A phenylalanine on one of the target's strands is the landmark of this site, with side chains from both a strand and a helix of the binder gathered around it. The target is an HTH LytTR-type domain-containing protein from Enterococcus, possibly just one domain of it.

Target sequence: MRIKFGIDNHIAQDTVKVTAHSSCEKTWGRIKEAILTTEQTIVVIDAKTNKKVSRLLSDVSSIESKEQMCHVVFTSNERYLLAVRLKIVEKQFTSYGFVRINISTLVNRSFIKAFRSTDNARVEIEMKNGSKFIVNRHYVKKFKEMWV

The starting design, a 76-residue minibinder: SPVTLIVQFGGFTVELPFPSKNDADIFISELKKYVKKMEEEEDENETEEDKHVRLMTFIMKTHRRVIREAKKRAQQ

Structure prediction before any mutation:
Amino acid sequence: MRIKFGIDNHIAQDTVKVTAHSSCEKTWGRIKEAILTTEQTIVVIDAKTNKKVSRLLSDVSSIESKEQMCHVVFTSNERYLLAVRLKIVEKQFTSYGFVRINISTLVNRSFIKAFRSTDNARVEIEMKNGSKFIVNRHYVKKFKEMWV
Amino acid sequence: SPVTLIVQFGGFTVELPFPSKNDADIFISELKKYVKKMEEEEDENETEEDKHVRLMTFIMKTHRRVIREAKKRAQQ
């Protein structure tokens, strides 16, 4: 991968500009989605104060359903609440790199540190924040397809 | 004085405004560290397109963070 740096003395707008060579057209949609994800927020509930707070979606490590509520876990290991069913959350955030790994869990593929096969044809995932999860057999095929 | 950093990779050109050259230099240092980490982690299952998406995501997040920190320093 080759990266070139340059500095321009002319002041552009306070705007990040991204352009692509025509040969990149197939990946352009994914690049735009990644850029927009860094601007996307999620409104979650701080369980200690019962207040709604706006957080960056790109800072979410995993979303875990427990009973009738989702727990949103951030890369800092902070936990917030989301009063939306996991199935709806999955549909909303699939385009932002969230992958279903079992009946109760979505993970952000960007924060997967490592994964390995374990006993019984399952996969163990380690997140960059140290959290570990098991990808159930039913989800392993889809997980691997989205990873690669 | 304000500067615009130009970063090019994989057919993409990113123009990133910074309040100062020092802020751009901070960003460059962070980006170089990240690129070396990506090269050291070399994953045979990750496509070049996947690497470009990861790199673009890092660029955008890091630019936002550097700008936020620069604004905090200016307010002190």

That phenylalanine is the target's Phe5. The binder's two strands pair with target strands, and its second helix lies along the target's helical stretch from Thr27 to Thr38. Structures and outcomes alike are computed, with each effect drawn from comparing predicted interfaces rather than from measurement. Every step substitutes binder residues in the running best.

## Step 1: D50S+R54E

In the binder's second helix, Asp50 forms a salt bridge with the target's Arg30, while Arg54 has no steady contact. The pair of substitutions ranks better and becomes the running best.

Ser50 hydrogen-bonds to the target's Lys128 and to the backbone of its Ile112. Glu54 forms a salt bridge with Lys128, and binder Asp43 settles against target Lys113. Removing positive charge probably suits this lysine-bearing patch, though neither substitution can be credited alone.

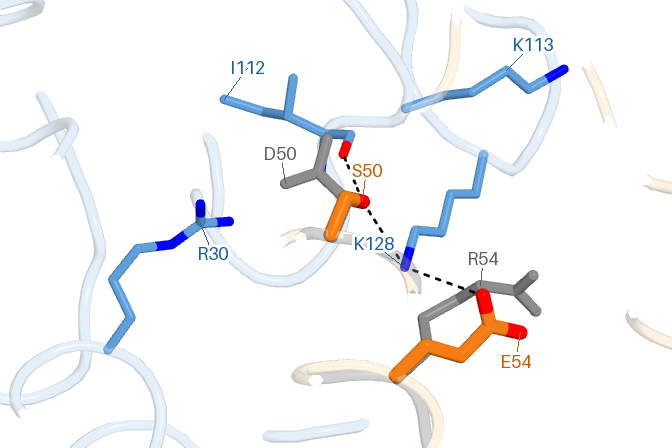
D50S+R54E with the old binder laid onto the new pose, showing old side chains in gray, new ones in orange and target Arg30, Ile112, Lys113 and Lys128 in blue. The close-ups each come from a single predicted structure, whose polar contacts are dashed; the text goes by what most predictions agree on, which may be fewer bonds.

## Step 2: F12H

Phe12, on the binder's second strand, packs against target Ala20, Cys24, Trp28 and Ile31. Predicted binding is weaker with histidine, so phenylalanine stays. His12 loses Trp28 while keeping the other neighbors, and a smaller, more polar ring is probably a poorer match for this hydrophobic pocket.

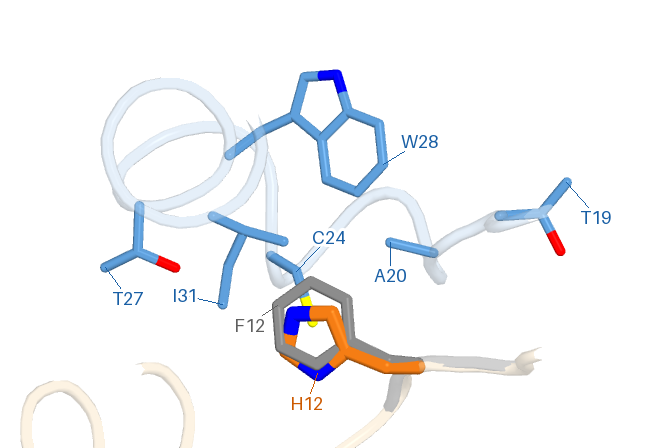
F12H among target Ala20, Cys24, Trp28 and Ile31.

## Step 3: S1D

Ser1, at the binder's N-terminus, has no lasting contact with the target. The ranking hardly moves, and the substitution is dropped. Binder Pro2 now touches target Gln13, but the aspartate itself finds no partner.

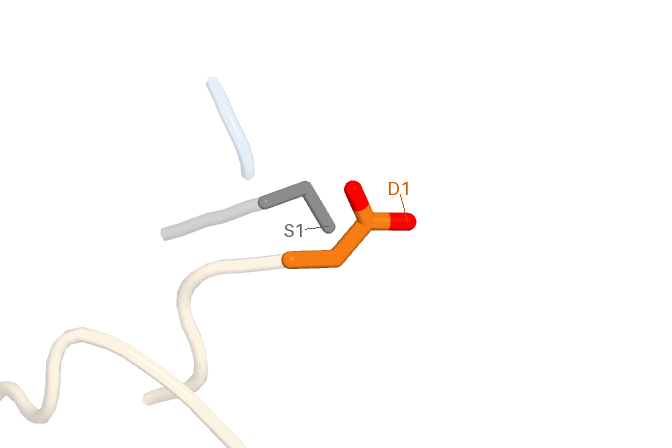
S1D, with no target residue close enough to be drawn.

## Step 4: I28N

Ile28, in the binder's first helix, rests on target Phe5. The calculation is indifferent to asparagine here, and Ile28 remains. Asn28 still reaches the ring, suggesting that this contact does not require a hydrophobic side chain.

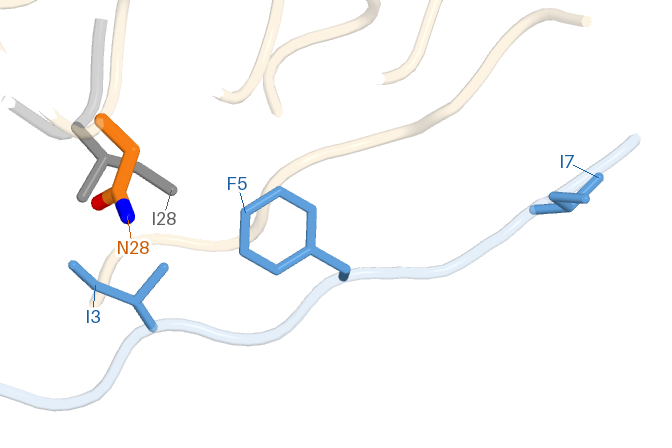
I28N near target Ile3, Phe5 and Ile7.

## Step 5: T13V

Thr13, on the binder's second strand, pairs with target Thr19 through the backbone. Valine ranks about the same and is not kept. The pairing survives, as it needs no side-chain hydroxyl, and binder Phe12 adds a contact with target Thr27.

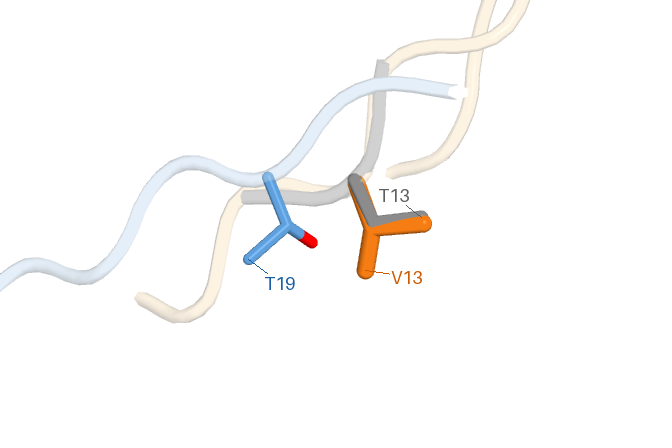
T13V opposite target Thr19.

## Step 6: Q8N

Gln8, on the binder's first strand, makes a backbone hydrogen bond with target Lys4. No real change in affinity is expected, so Gln8 stays. Asn8 makes the same bond, which probably explains why the shorter side chain is tolerated.

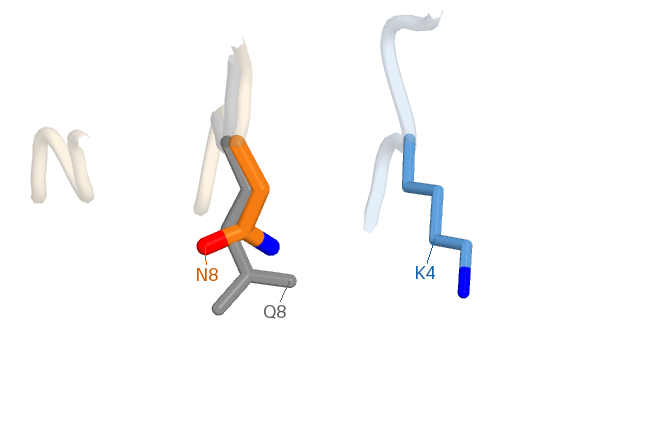
Q8N opposite target Lys4.

## Step 7: F9Y+D25L

The binder's first-strand Phe9 only grazes target Arg2 and Ile3, and its first-helix Asp25 has no steady partner. Together the substitutions leave predicted binding about level, and both are set aside. Tyr9 packs on target Met1, apparently a peripheral contact, while Leu25 stays unengaged.

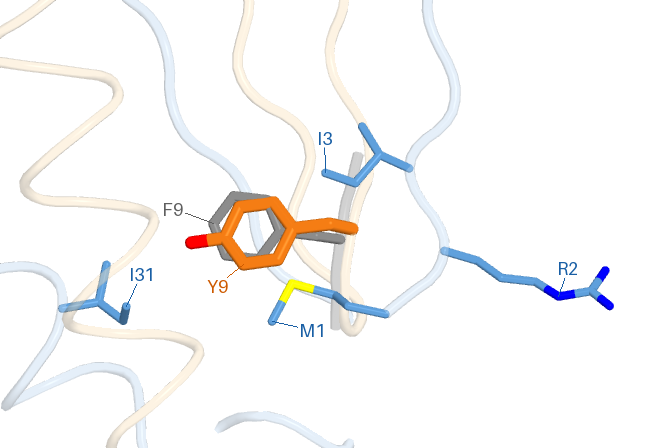
F9Y near target Met1, Arg2, Ile3 and Ile31.

## Step 8: I6Y+F18R

Binder Ile6 pairs with target Gly6 through the backbone, whereas Phe18, on the second strand, makes no consistent contact. The result ranks alongside the running best, which stands.

Tyr6 keeps the pairing and packs on target Gly6 and Asp8, while Arg18 finds no partner. Some packing appears elsewhere, but binder Arg64 loses its hydrogen bond to the backbone of target Thr38, so gains and losses may cancel.

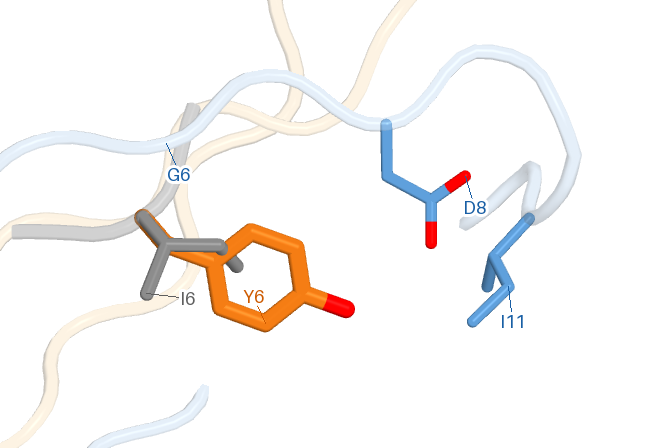
I6Y beside target Gly6, Asp8 and Ile11.

## Step 9: T13L

Binder Thr13, with its backbone bond to target Thr19, is now replaced by leucine. This is neither favored nor disfavored by the calculation, and threonine remains. As with valine, the bond persists, so the backbone seems to do the work here.

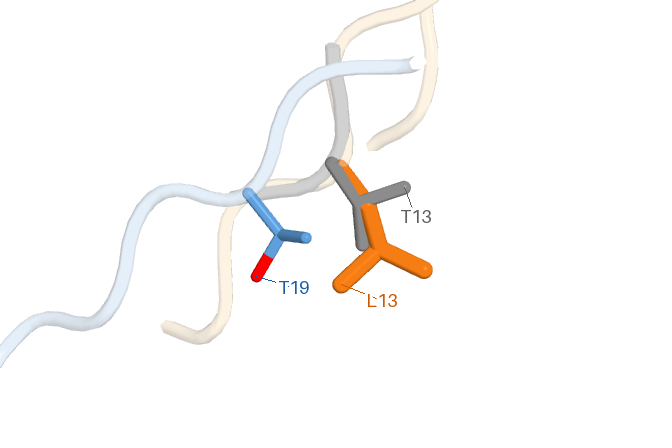
T13L opposite target Thr19.

## Step 10: G10F

Gly10, in the turn between the binder's strands, lightly brushes target Arg2 and Cys24. Predicted binding is essentially unchanged, and the glycine is retained. Phe10 lies against target Met1, which, as with Tyr9, seems to offer little.

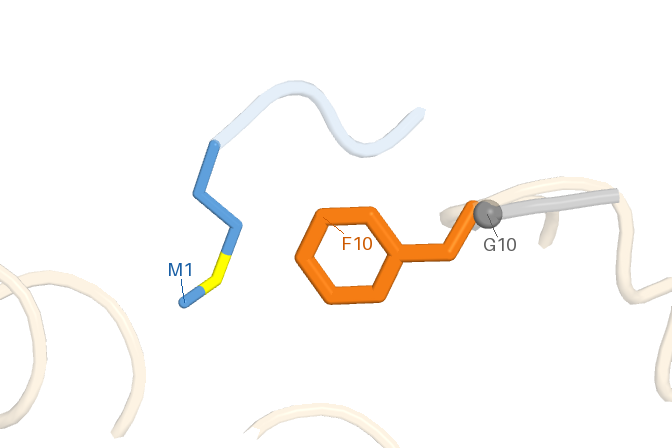
G10F beside target Met1.

## Step 11: D25L

Asp25, which has no stable contact from the binder's first helix, is now substituted alone. The ranking holds steady, and leucine is not adopted. Leu25 does not engage the target either, so the added hydrophobic surface presumably goes unused.

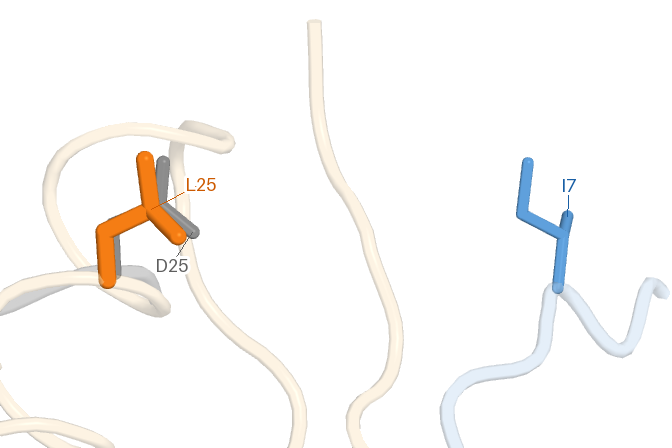
D25L with target Ile7 nearby.

## Step 12: E49I

Glu49, in the binder's second helix, packs against target Thr27. Isoleucine is predicted to boost binding and joins the running best.

Ile49 keeps that contact and extends to target Arg30 and Ile31, while binder Thr57 comes to rest on target Thr38. A branched hydrocarbon probably fits against Ile31 and the aliphatic stem of Arg30 better than a carboxylate, which is costly to strip of water.

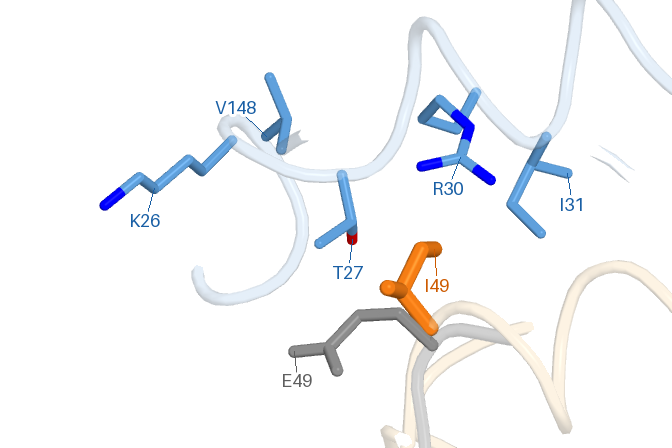
E49I against target Thr27, Arg30 and Ile31.

## Step 13: T57V

Two turns along the same binder helix, Thr57 touches target Thr38. The substitution is expected to enhance affinity and is carried forward.

Val57 packs on target Ala34 as well as Thr38. Valine has nearly the shape of threonine, with a methyl replacing the hydroxyl, so the likely benefit is a more nonpolar fit against the target helix. Binder Val7 also gains packing on target Phe5, although binder Arg64 gives up some contact with Thr38.

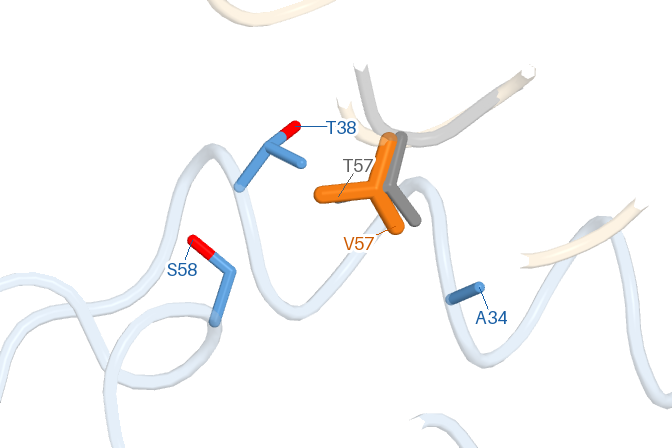
T57V near target Ala34, Thr38 and Ser58.

## Step 14: L5I

The binder's Leu5, on its first strand, packs against the target's Phe5. Its isomer ranks about equally and is not taken up. Ile5 still meets the ring and binder Val35 reaches target Met1, but backbone bonds to target Gly6 and Asp8 disappear, as does Val7's packing on Phe5. The contacts do not explain why this costs so little.

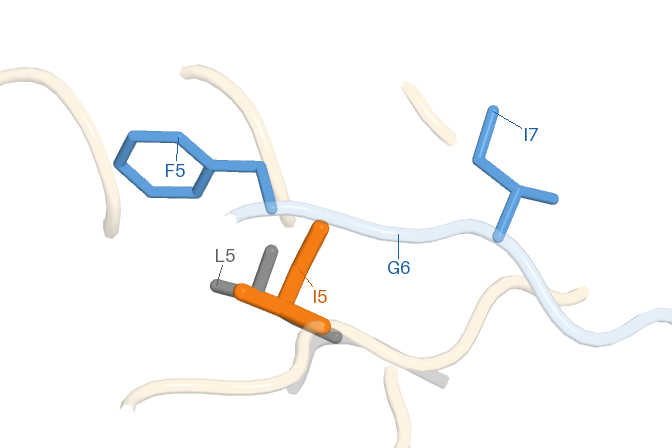
L5I beside target Phe5, Gly6 and Ile7.

## Step 15: V7I+L16K

On the binder's two strands, Val7 packs on target Phe5 and Leu16 on target Val16. The combination is disfavored by the calculation and is discarded.

Ile7 only skims target Ile3, Lys4 and Phe5. Lys16 still touches Val16, but binder Pro17 and Met60 both lose that residue, and Pro17 also loses target Thr15. A charge in this hydrophobic cluster is a plausible cause, though the larger side chain at position 7 could also be responsible.

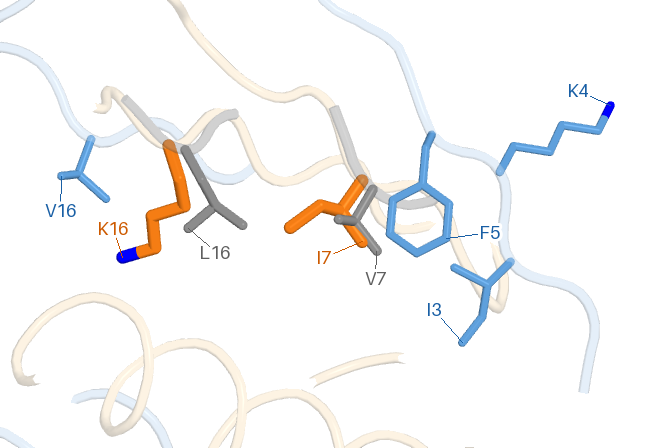
V7I+L16K near target Ile3, Lys4, Phe5 and Val16.

## Step 16: I6S+K32E

Binder Ile6 pairs with and packs on target Gly6, and the first helix's Lys32 lies against target Phe5. Expected affinity barely shifts, so neither substitution is retained. Ser6 and Glu32 preserve those contacts, which suggests that they rely on the backbone at position 6 and the side chain's aliphatic stem at 32.

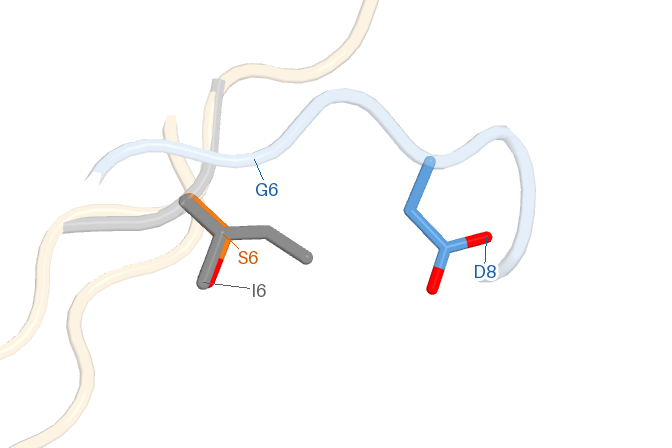
I6S beside target Gly6 and Asp8.

## Step 17: I28T

Binder Ile28, lying on target Phe5, is changed to threonine. The design ranks much as before, and isoleucine stays. Thr28 maintains the contact, as asparagine did, again pointing to a tolerant position.

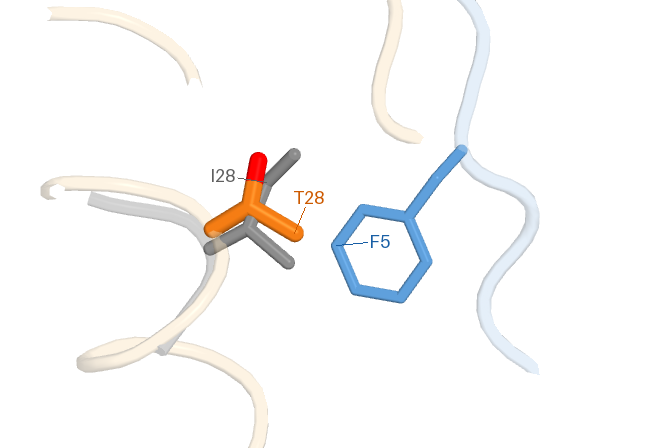
I28T against target Phe5.

## What the target wants

The overall best design carries E49I+D50S+R54E+T57V. It ranks far better than the start, and its interface is predicted with confidence.

Final sequence: SPVTLIVQFGGFTVELPFPSKNDADIFISELKKYVKKMEEEEDENETEISKHVELMVFIMKTHRRVIREAKKRAQQ

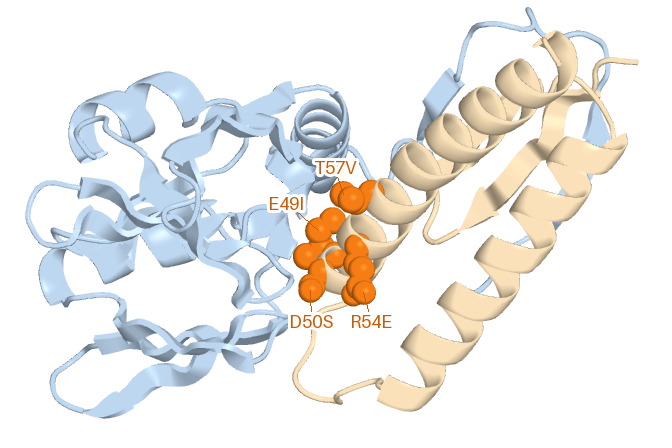
The whole final complex, with the target in pale blue, the binder in pale orange and the side chains that differ from the start as orange spheres.

The predictions favor a binder that pairs with both target strands and covers the hydrophobic surface beside them. The pairing runs through the backbone of binder positions 4, 6, 8, 11, 13 and 15, and the side chains tried at 6, 8 and 13 make little difference. They favor keeping Phe12 in the pocket by target Trp28, along with Val7 and Leu16 against target Phe5 and Val16.

All the predicted gains come from the binder's second helix. It does best with branched nonpolar side chains at 49 and 57, flanking Val53 and Met56 along the target helix, and with a small hydrogen-bonding residue at 50 combined with an acid at 54 facing target Lys128.

The calculations argue against histidine at 12 and against combining isoleucine at 7 with lysine at 16. They show no reward for extra bulk near target Met1, or for the substitutions tried at binder positions 1, 18 and 25, which do not engage the target.